Scientist: The target is the PAS domain S-box protein from Isachenkonia alkalipeptolytica, possibly just one domain of it: MGDVYTMTRENSYKDTDSYLNLLDNALIGVFHTTAEGKFLYVNKALANMFKYESPEDLISSINNIEKQLFARKQNRQELLEIVRSTGKLLNCEVEYLCKDGSTITALLNMQFKHDEEGNELFLEGFINDITFIKEKERAIMEREER

The starting design is a 92-residue minibinder: SDDEDEEIKNLLDFLLDSVEDDDEDVKEQKKFIRKSFDKILNGDLTLEEFEKIKKELDEEMESGKFSFKLIFIFVVILSLIQENLLERELEQ

This is the structural model for those sequences.
Amino acid sequence: MGDVYTMTRENSYKDTDSYLNLLDNALIGVFHTTAEGKFLYVNKALANMFKYESPEDLISSINNIEKQLFARKQNRQELLEIVRSTGKLLNCEVEYLCKDGSTITALLNMQFKHDEEGNELFLEGFINDITFIKEKERAIMEREER
Amino acid sequence: SDDEDEEIKNLLDFLLDSVEDDDEDVKEQKKFIRKSFDKILNGDLTLEEFEKIKKELDEEMESGKFSFKLIFIFVVILSLIQENLLERELEQ
């Protein structure tokens, strides 16, 4: 459950305060979800990315990620099958619907966390917003196509 | 800038040091990540050269047995570098 996040906070609370702030400012959303598509944990960056007022606001507002957060019809069950068959989903492009009705393009990364008996506990993952990266790449490309 | 690259290198070292490496595979994976980013951060790469290296690294992450913690570190650092390179290109 958020092993990278937990390790960072436990390793050094004096020297890591600036690095924790830098990590939050890296704009990478971190989450845990049920297989059914309900958030168990989100960080501040993910709430901000989707334009919710807080992690608590995001968690309480979203009861089904596929129906409420996917801006285009995508089959979340197929994504879970990829995770189950290959161990993880990496850099899957998803268009997300924000609270205000705007959309972003992001890369979804997730895997199942398992208990000691091998049972699925939850999905853990992170989301990287690539909207501005795509805009900058397009601007550069248009400059070169004259 | 050089200051931004130094900050990214410090963050990378901090994040990698936080990952326990009792396992020999994890030690090798940490070495691979550190070497890869040393090349990128010290190399004065063009955007095209960065994209080529990024594609190779993404393929390695997909085919390798990297822990999710190490994949997270990889994605964080690549994102910061990519943003800096794109910003520098647009300022020209």

How does it sit on the target?

Colleague: Mainly along its fourth helix. The binder's Phe68, Ile71, Phe72, Val75 and Val76 cover the region around target Phe126, Ile28 and Leu90, and its Ser79 hydrogen-bonds to target Asn128. Further along, binder Gln82, Glu83, Leu86, Glu87, Glu89 and Leu90 meet the target helix bearing Ile133, Lys136 and Ile140. The binder's first helix touches target Tyr19 and Leu22. No measurements underlie these structures or the binding outcomes; all are predictions.

Scientist: Does the binder substitution S18A favour binding or disfavour it?

Colleague: Neither, the prediction suggests. Position 18, in the first helix, makes no lasting target contact as serine or alanine, so the hydroxyl appears dispensable. Ser18 stays.

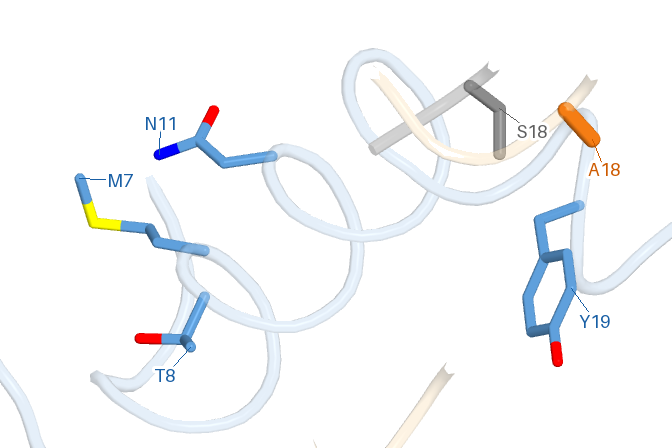
S18A, with the old side chain gray, the new one orange, and target Met7, Thr8, Asn11 and Tyr19 blue. Dashes in these pictures mark polar contacts in a single prediction; only those that persist from model to model count as bonds in the text.

Scientist: Imagine a mutant differing from the best design so far only by E89D. How would its affinity compare?

Colleague: Its predicted affinity is lower. Near the end of the fourth helix, aspartate keeps glutamate's contacts with target Ile140 and Arg143. Elsewhere, binder Ser79 loses its hydrogen bond to Asn128, and binder Glu83 trades its salt bridge with target Lys136 for contact with Phe132. Perhaps the helix shifts to let the shorter side chain reach. Glu89 stays.

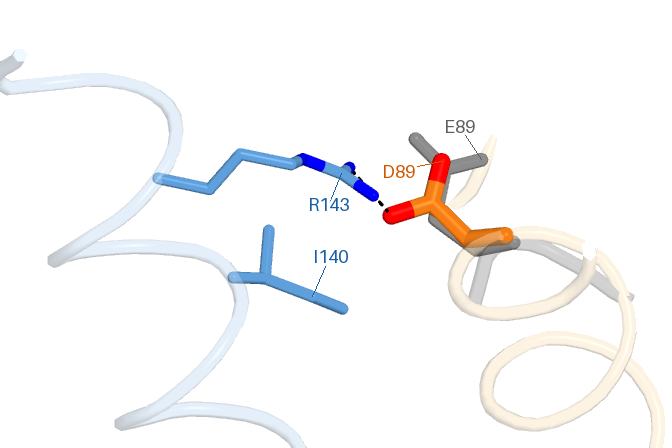
E89D beside target Ile140 and Arg143.

Scientist: Up, down or flat: how does F68T affect binding?

Colleague: Down, as modelled. Binder Phe68 lies across the target strands holding Asn109 to Gln111 and Glu124 to Phe126. Threonine only hydrogen-bonds to Gln111, probably a poor exchange for the surface a broad ring buries. Phe68 stays.

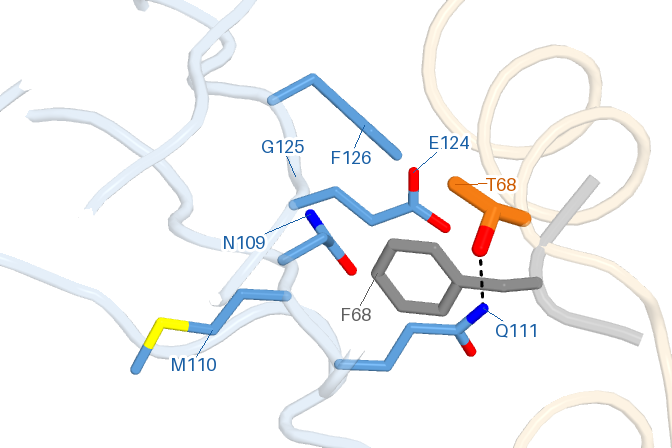
F68T with target Asn109, Met110, Gln111, Glu124, Gly125 and Phe126.

Scientist: Is K69L better, worse or the same as the best design so far?

Colleague: About the same in predicted binding. Although position 69 belongs to the fourth helix, neither lysine nor leucine steadily engages the target, so the added hydrophobic surface seems to find no partner. Lys69 is retained.

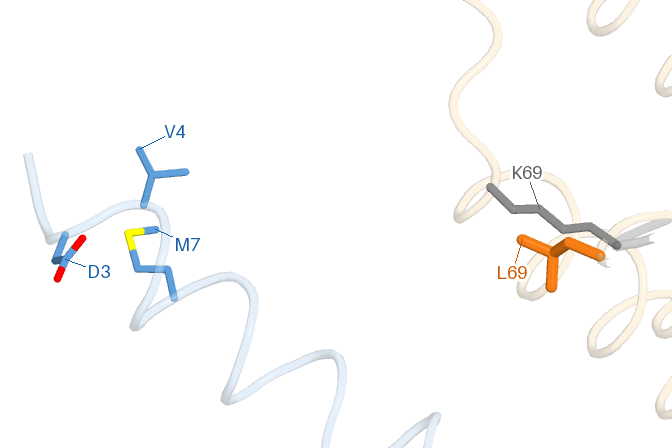
K69L with target Asp3, Val4 and Met7.

Scientist: Where does V19W land relative to the best design so far?

Colleague: Roughly on par, by prediction. Neither valine nor the much larger tryptophan holds a target contact from this binder loop. A backbone hydrogen bond appears between binder Leu90 and target Arg143, without evident benefit. Val19 stays.

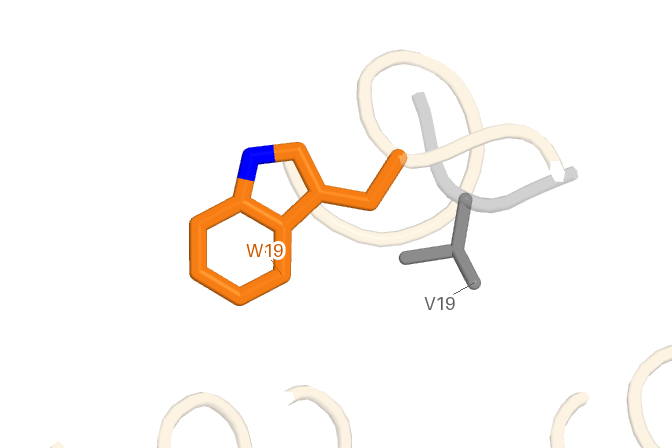
V19W, with the old binder laid onto the new pose and no target residue near enough to draw.

Scientist: Does F72I favour binding or disfavour it?

Colleague: Neither, it seems from the prediction. Binder Phe72 reaches from the fourth helix into a hydrophobic patch of target Leu23, Ile28, Val30 and Phe126. Isoleucine touches only Phe126, which suggests that the ring's wider reach adds little overall. The substitution is not kept.

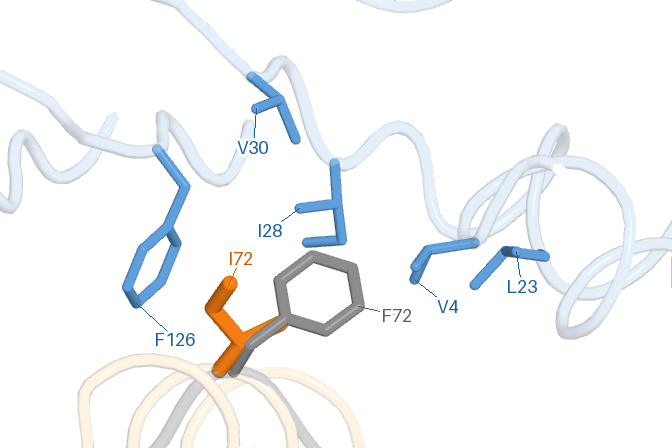
F72I with target Leu23, Ile28, Val30 and Phe126.

Scientist: Suppose the only difference is F72V. How does affinity compare then?

Colleague: Computed affinity is roughly unchanged. Valine retains target Ile28 and Phe126, while binder Ile71 gains contact with Phe126 and binder Glu62 gains a backbone hydrogen bond to target Lys88. The patch apparently accepts a smaller hydrophobic residue, but the starting design remains the reference.

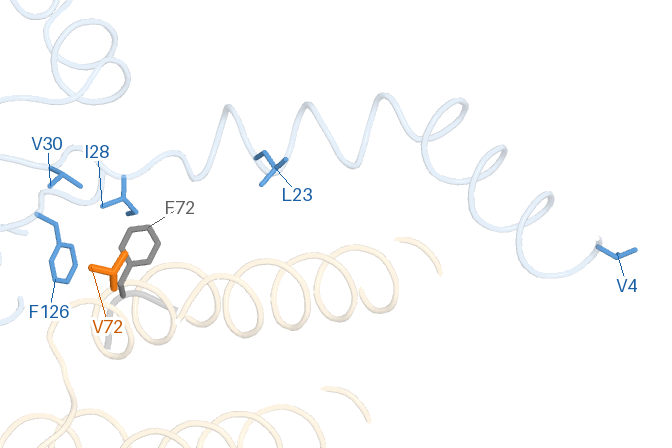
F72V among target Leu23, Ile28, Val30 and Phe126.

Scientist: Up, down or flat for V75K?

Colleague: Predicted binding goes down. Val75, on the binder's fourth helix, rests against target Phe126 and Asn128. Lysine keeps Phe126 and hydrogen-bonds to target Asn91, but the hydrogen bonds from binder Ser79 to Asn128 and binder Gln82 to target Glu137 disappear. Accommodating a long, charged side chain may unsettle the helix further along. It is not carried forward.

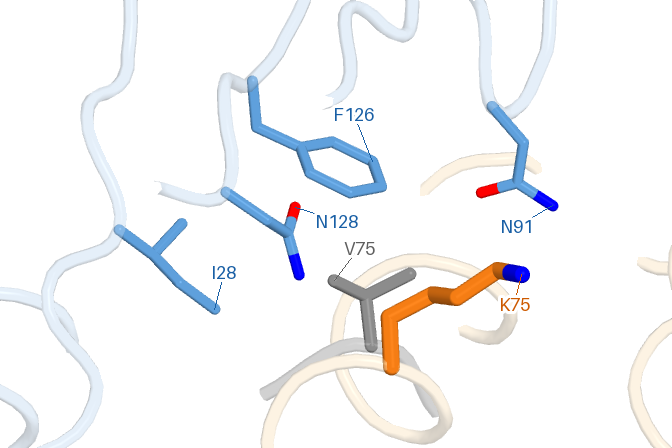
V75K with target Ile28, Asn91, Phe126 and Asn128.

Scientist: Is F72M better, worse or the same?

Colleague: Better in predicted binding, and it becomes the best design so far. Methionine touches target Ile28 and Phe126, giving up phenylalanine's contacts with Leu23 and Val30. Valine has those same partners without improving anything, so the contacts alone don't explain this. Possibly a flexible, unbranched chain fits the patch more comfortably than a ring or a branched one.

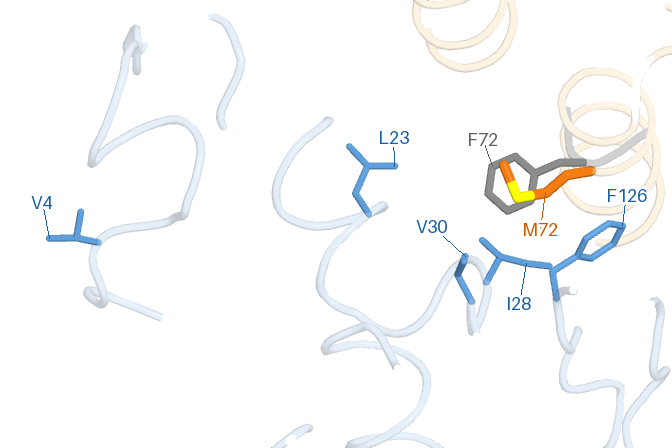
F72M beside target Leu23, Ile28, Val30 and Phe126.

Scientist: With Met72 carried forward, where does E83Y land?

Colleague: Below the best design so far, by prediction. Binder Glu83, on the fourth helix, lies against target Lys136 and forms a salt bridge with it. Tyrosine touches Lys136 and Phe132 but is uncharged, and the extra packing probably fails to repay the lost attraction. Glu83 stays.

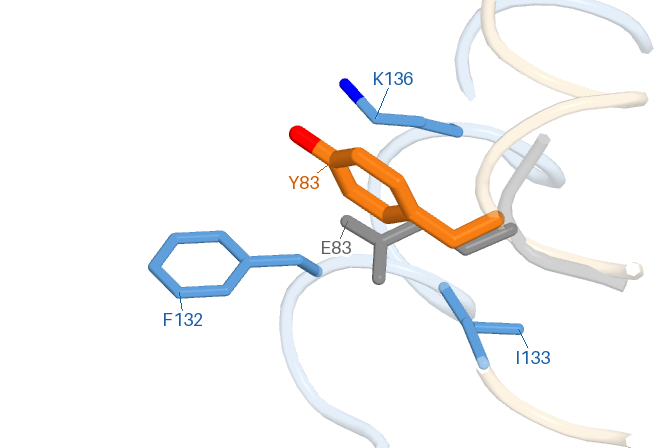
E83Y with target Phe132, Ile133 and Lys136.

Scientist: Does E89K favour binding or disfavour it?

Colleague: Apparently neither, as computed. Binder Glu89 pairs with target Arg143 but also sits near the negative Glu144. Lysine forms its salt bridge with Glu144 instead, keeping the Ile140 contact and backbone hydrogen bond to Arg143. With both target charges nearby, reversal may simply swap partners. Added contacts from binder Phe14 and Leu90 bring no clear gain, and Glu89 stays.

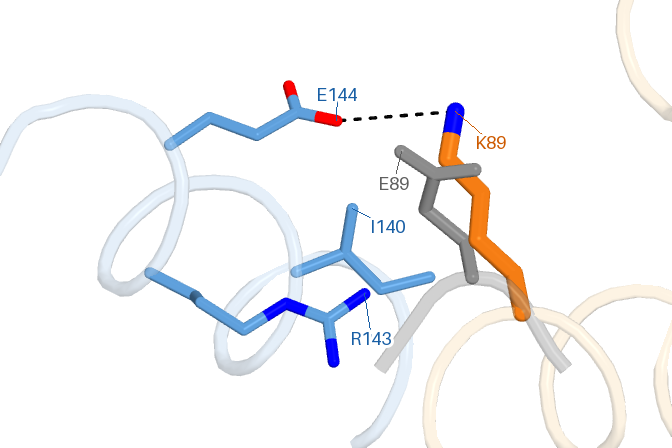
E89K with target Ile140, Arg143 and Glu144.

Scientist: Picture the best design so far with just F68Y added. How would its affinity compare?

Colleague: It is expected to be lower. Tyrosine still lies on the target strands and hydrogen-bonds to the backbone of Asn109, Gly125 and Phe126, but phenylalanine's packing against Asn109 and Met110 is gone. Burying a hydroxyl means stripping water from it, a cost these bonds may not cover. Phe68 is retained.

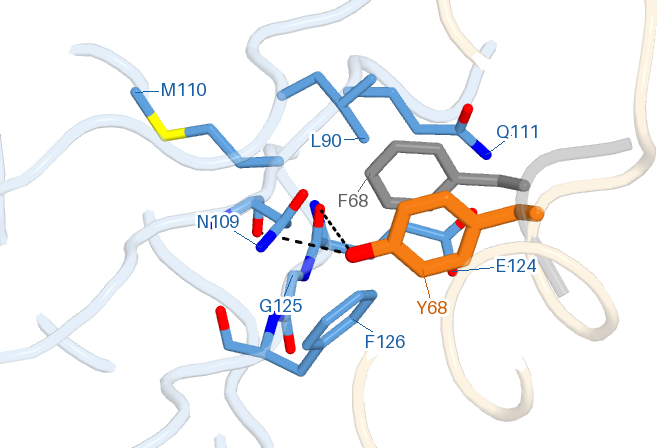
F68Y with target Asn109, Met110, Gln111, Gly125 and Phe126.

Scientist: Does E89R send binding up, down or leave it flat?

Colleague: About flat, in the prediction. Arginine keeps target Ile140 and pairs with Glu144. Glutamate's bonds to target Arg143 go, while binder Leu90 gains a backbone hydrogen bond there. Since lysine is also tolerated and aspartate is not, length may matter more here than charge. The substitution is not kept.

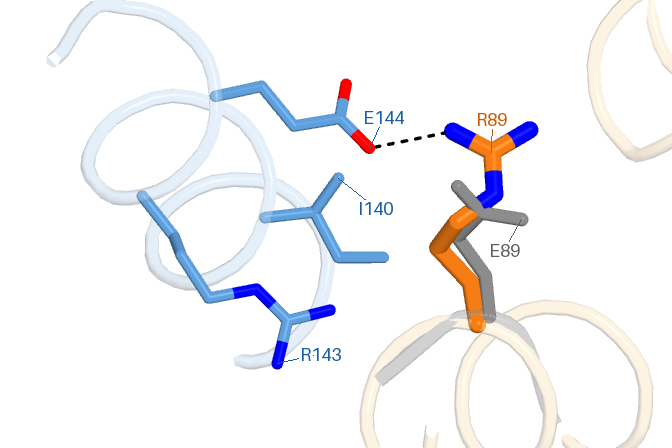
E89R beside target Ile140, Arg143 and Glu144.

Scientist: Is L86K better, worse or the same as the best design so far?

Colleague: Far worse in predicted binding. Binder Leu86, on the fourth helix, nestles among target Ile133, Lys136, Glu137 and Ile140. The mutant cannot be placed reliably on the target, so its contacts are unknown. A likely cause is a positive charge forced between the isoleucines and next to Lys136. Leu86 stays.

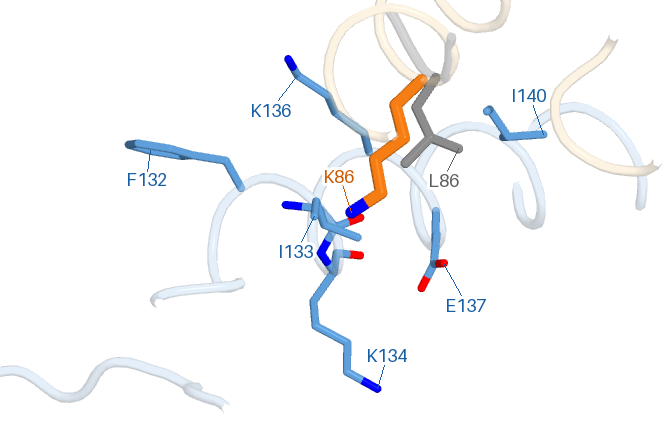
L86K laid onto the earlier design's pose, with target Ile133, Lys136, Glu137 and Ile140.

Scientist: Where does V76W land?

Colleague: About level with the best design so far, as modelled. From the fourth helix, valine touches target Ile28, and tryptophan extends to Leu23 and Ala26 too. Meanwhile binder Val75 loses contact with target Asn128. There seems to be room for bulk but no net reward, so Val76 stays.

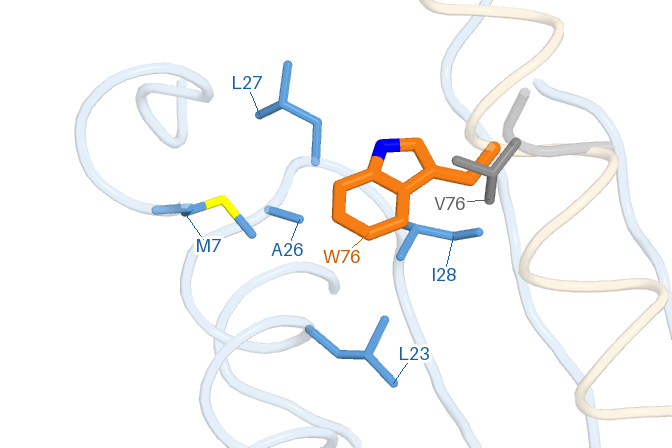
V76W with target Leu23, Ala26, Leu27 and Ile28.

Scientist: Does D58E help binding or hinder it?

Colleague: Neither, judging by the prediction. In the binder's third helix, aspartate and glutamate alike only graze target Asn91. The longer side chain has the same charge and finds nothing new. Asp58 stays.

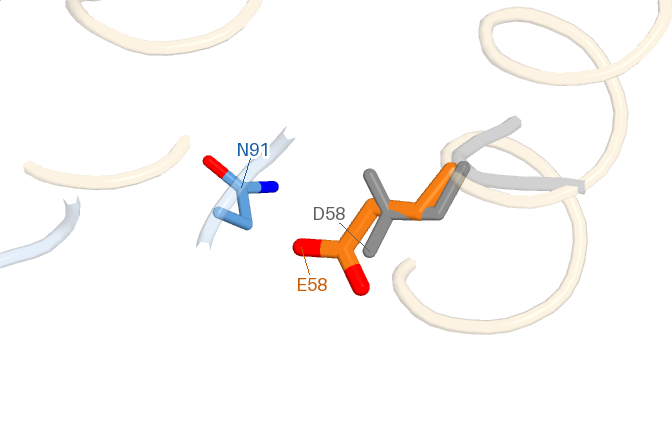
D58E near target Asn91.

Scientist: Imagine L15V as the sole difference. What happens to affinity?

Colleague: Predicted affinity falls. Leu15, in the binder's first helix, only brushes target Leu23, and valine brushes Tyr19 instead. Such faint contacts don't explain the loss. Valine is generally less comfortable in helices, so the binder's own fold might suffer. Leu15 is retained.

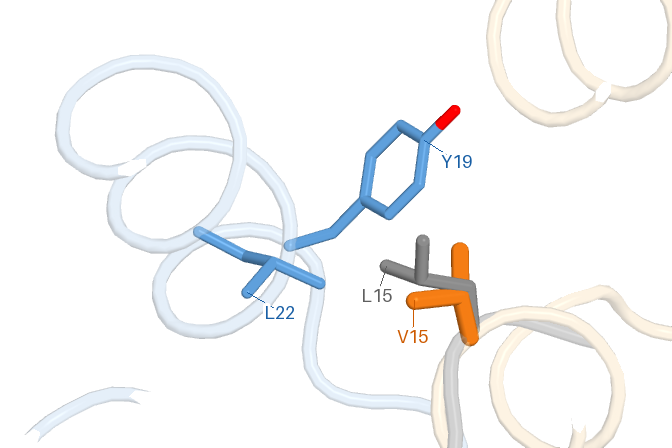
L15V, with the old binder laid onto the new pose, near target Tyr19 and Leu22.

Scientist: Up, down or flat: what does V75Q do?

Colleague: Predicted binding goes up, making this the best design so far. Glutamine gives up valine's contact with target Asn128, keeps Phe126, and hydrogen-bonds to Asn91 and Asn109. Its neutral amide can both donate and accept, which may suit these asparagines, and the Ser79 and Gln82 hydrogen bonds that the binder loses with lysine survive. Elsewhere, binder Glu62, Phe68 and Glu83 gain contacts with target Lys88, Leu90 and Phe132 respectively, while binder Ile71 leaves Lys88.

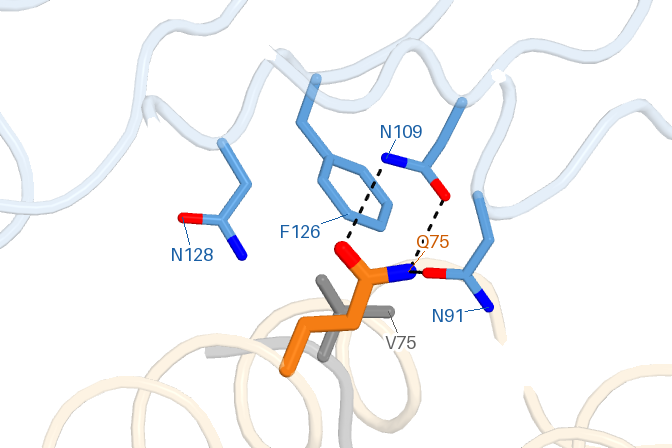
V75Q with target Asn91, Asn109, Phe126 and Asn128.

Scientist: Which design is best overall?

Colleague: The one carrying F72M and V75Q. It is predicted to bind far better than the start, with a confidently modelled interface: SDDEDEEIKNLLDFLLDSVEDDDEDVKEQKKFIRKSFDKILNGDLTLEEFEKIKKELDEEMESGKFSFKLIMIFQVILSLIQENLLERELEQ

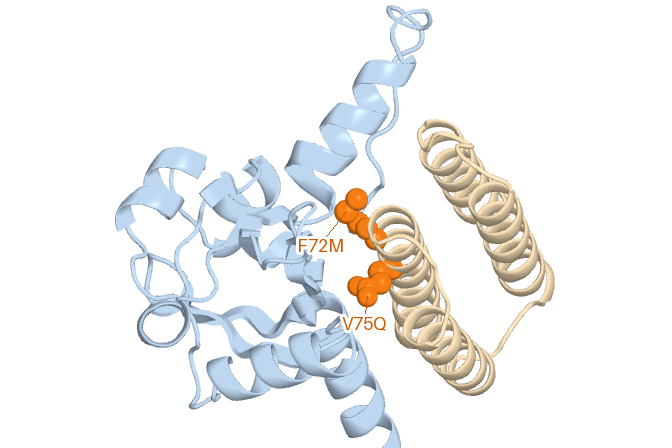
The whole final complex, with the target pale blue, the binder pale orange, and the F72M and V75Q side chains as orange spheres.

Scientist: So what does this target want from a binder?

Colleague: The predictions favour a long helix anchored by Phe68 on the target's strands and by Leu86 between target Ile133 and Ile140. Between those anchors, they favour flexible, hydrophobic methionine at binder position 72, and neutral, polar glutamine at 75 to meet target Asn91 and Asn109. They also favour keeping binder Leu15 and Glu83, although Glu83's salt bridge is absent from the final complex, so its role is uncertain. Binder position 89 accepts a long side chain of either charge, and Ser79's hydrogen bond to target Asn128 may be worth preserving, since the mutants seen to lose it fare worse.

In the binder, the predictions disfavour lysine at 86 most of all, along with lysine at 75, threonine or tyrosine at 68, tyrosine at 83, aspartate at 89 and valine at 15. Extra bulk at 76 and the substitutions at 18, 19, 58 and 69 bring no clear computed gain.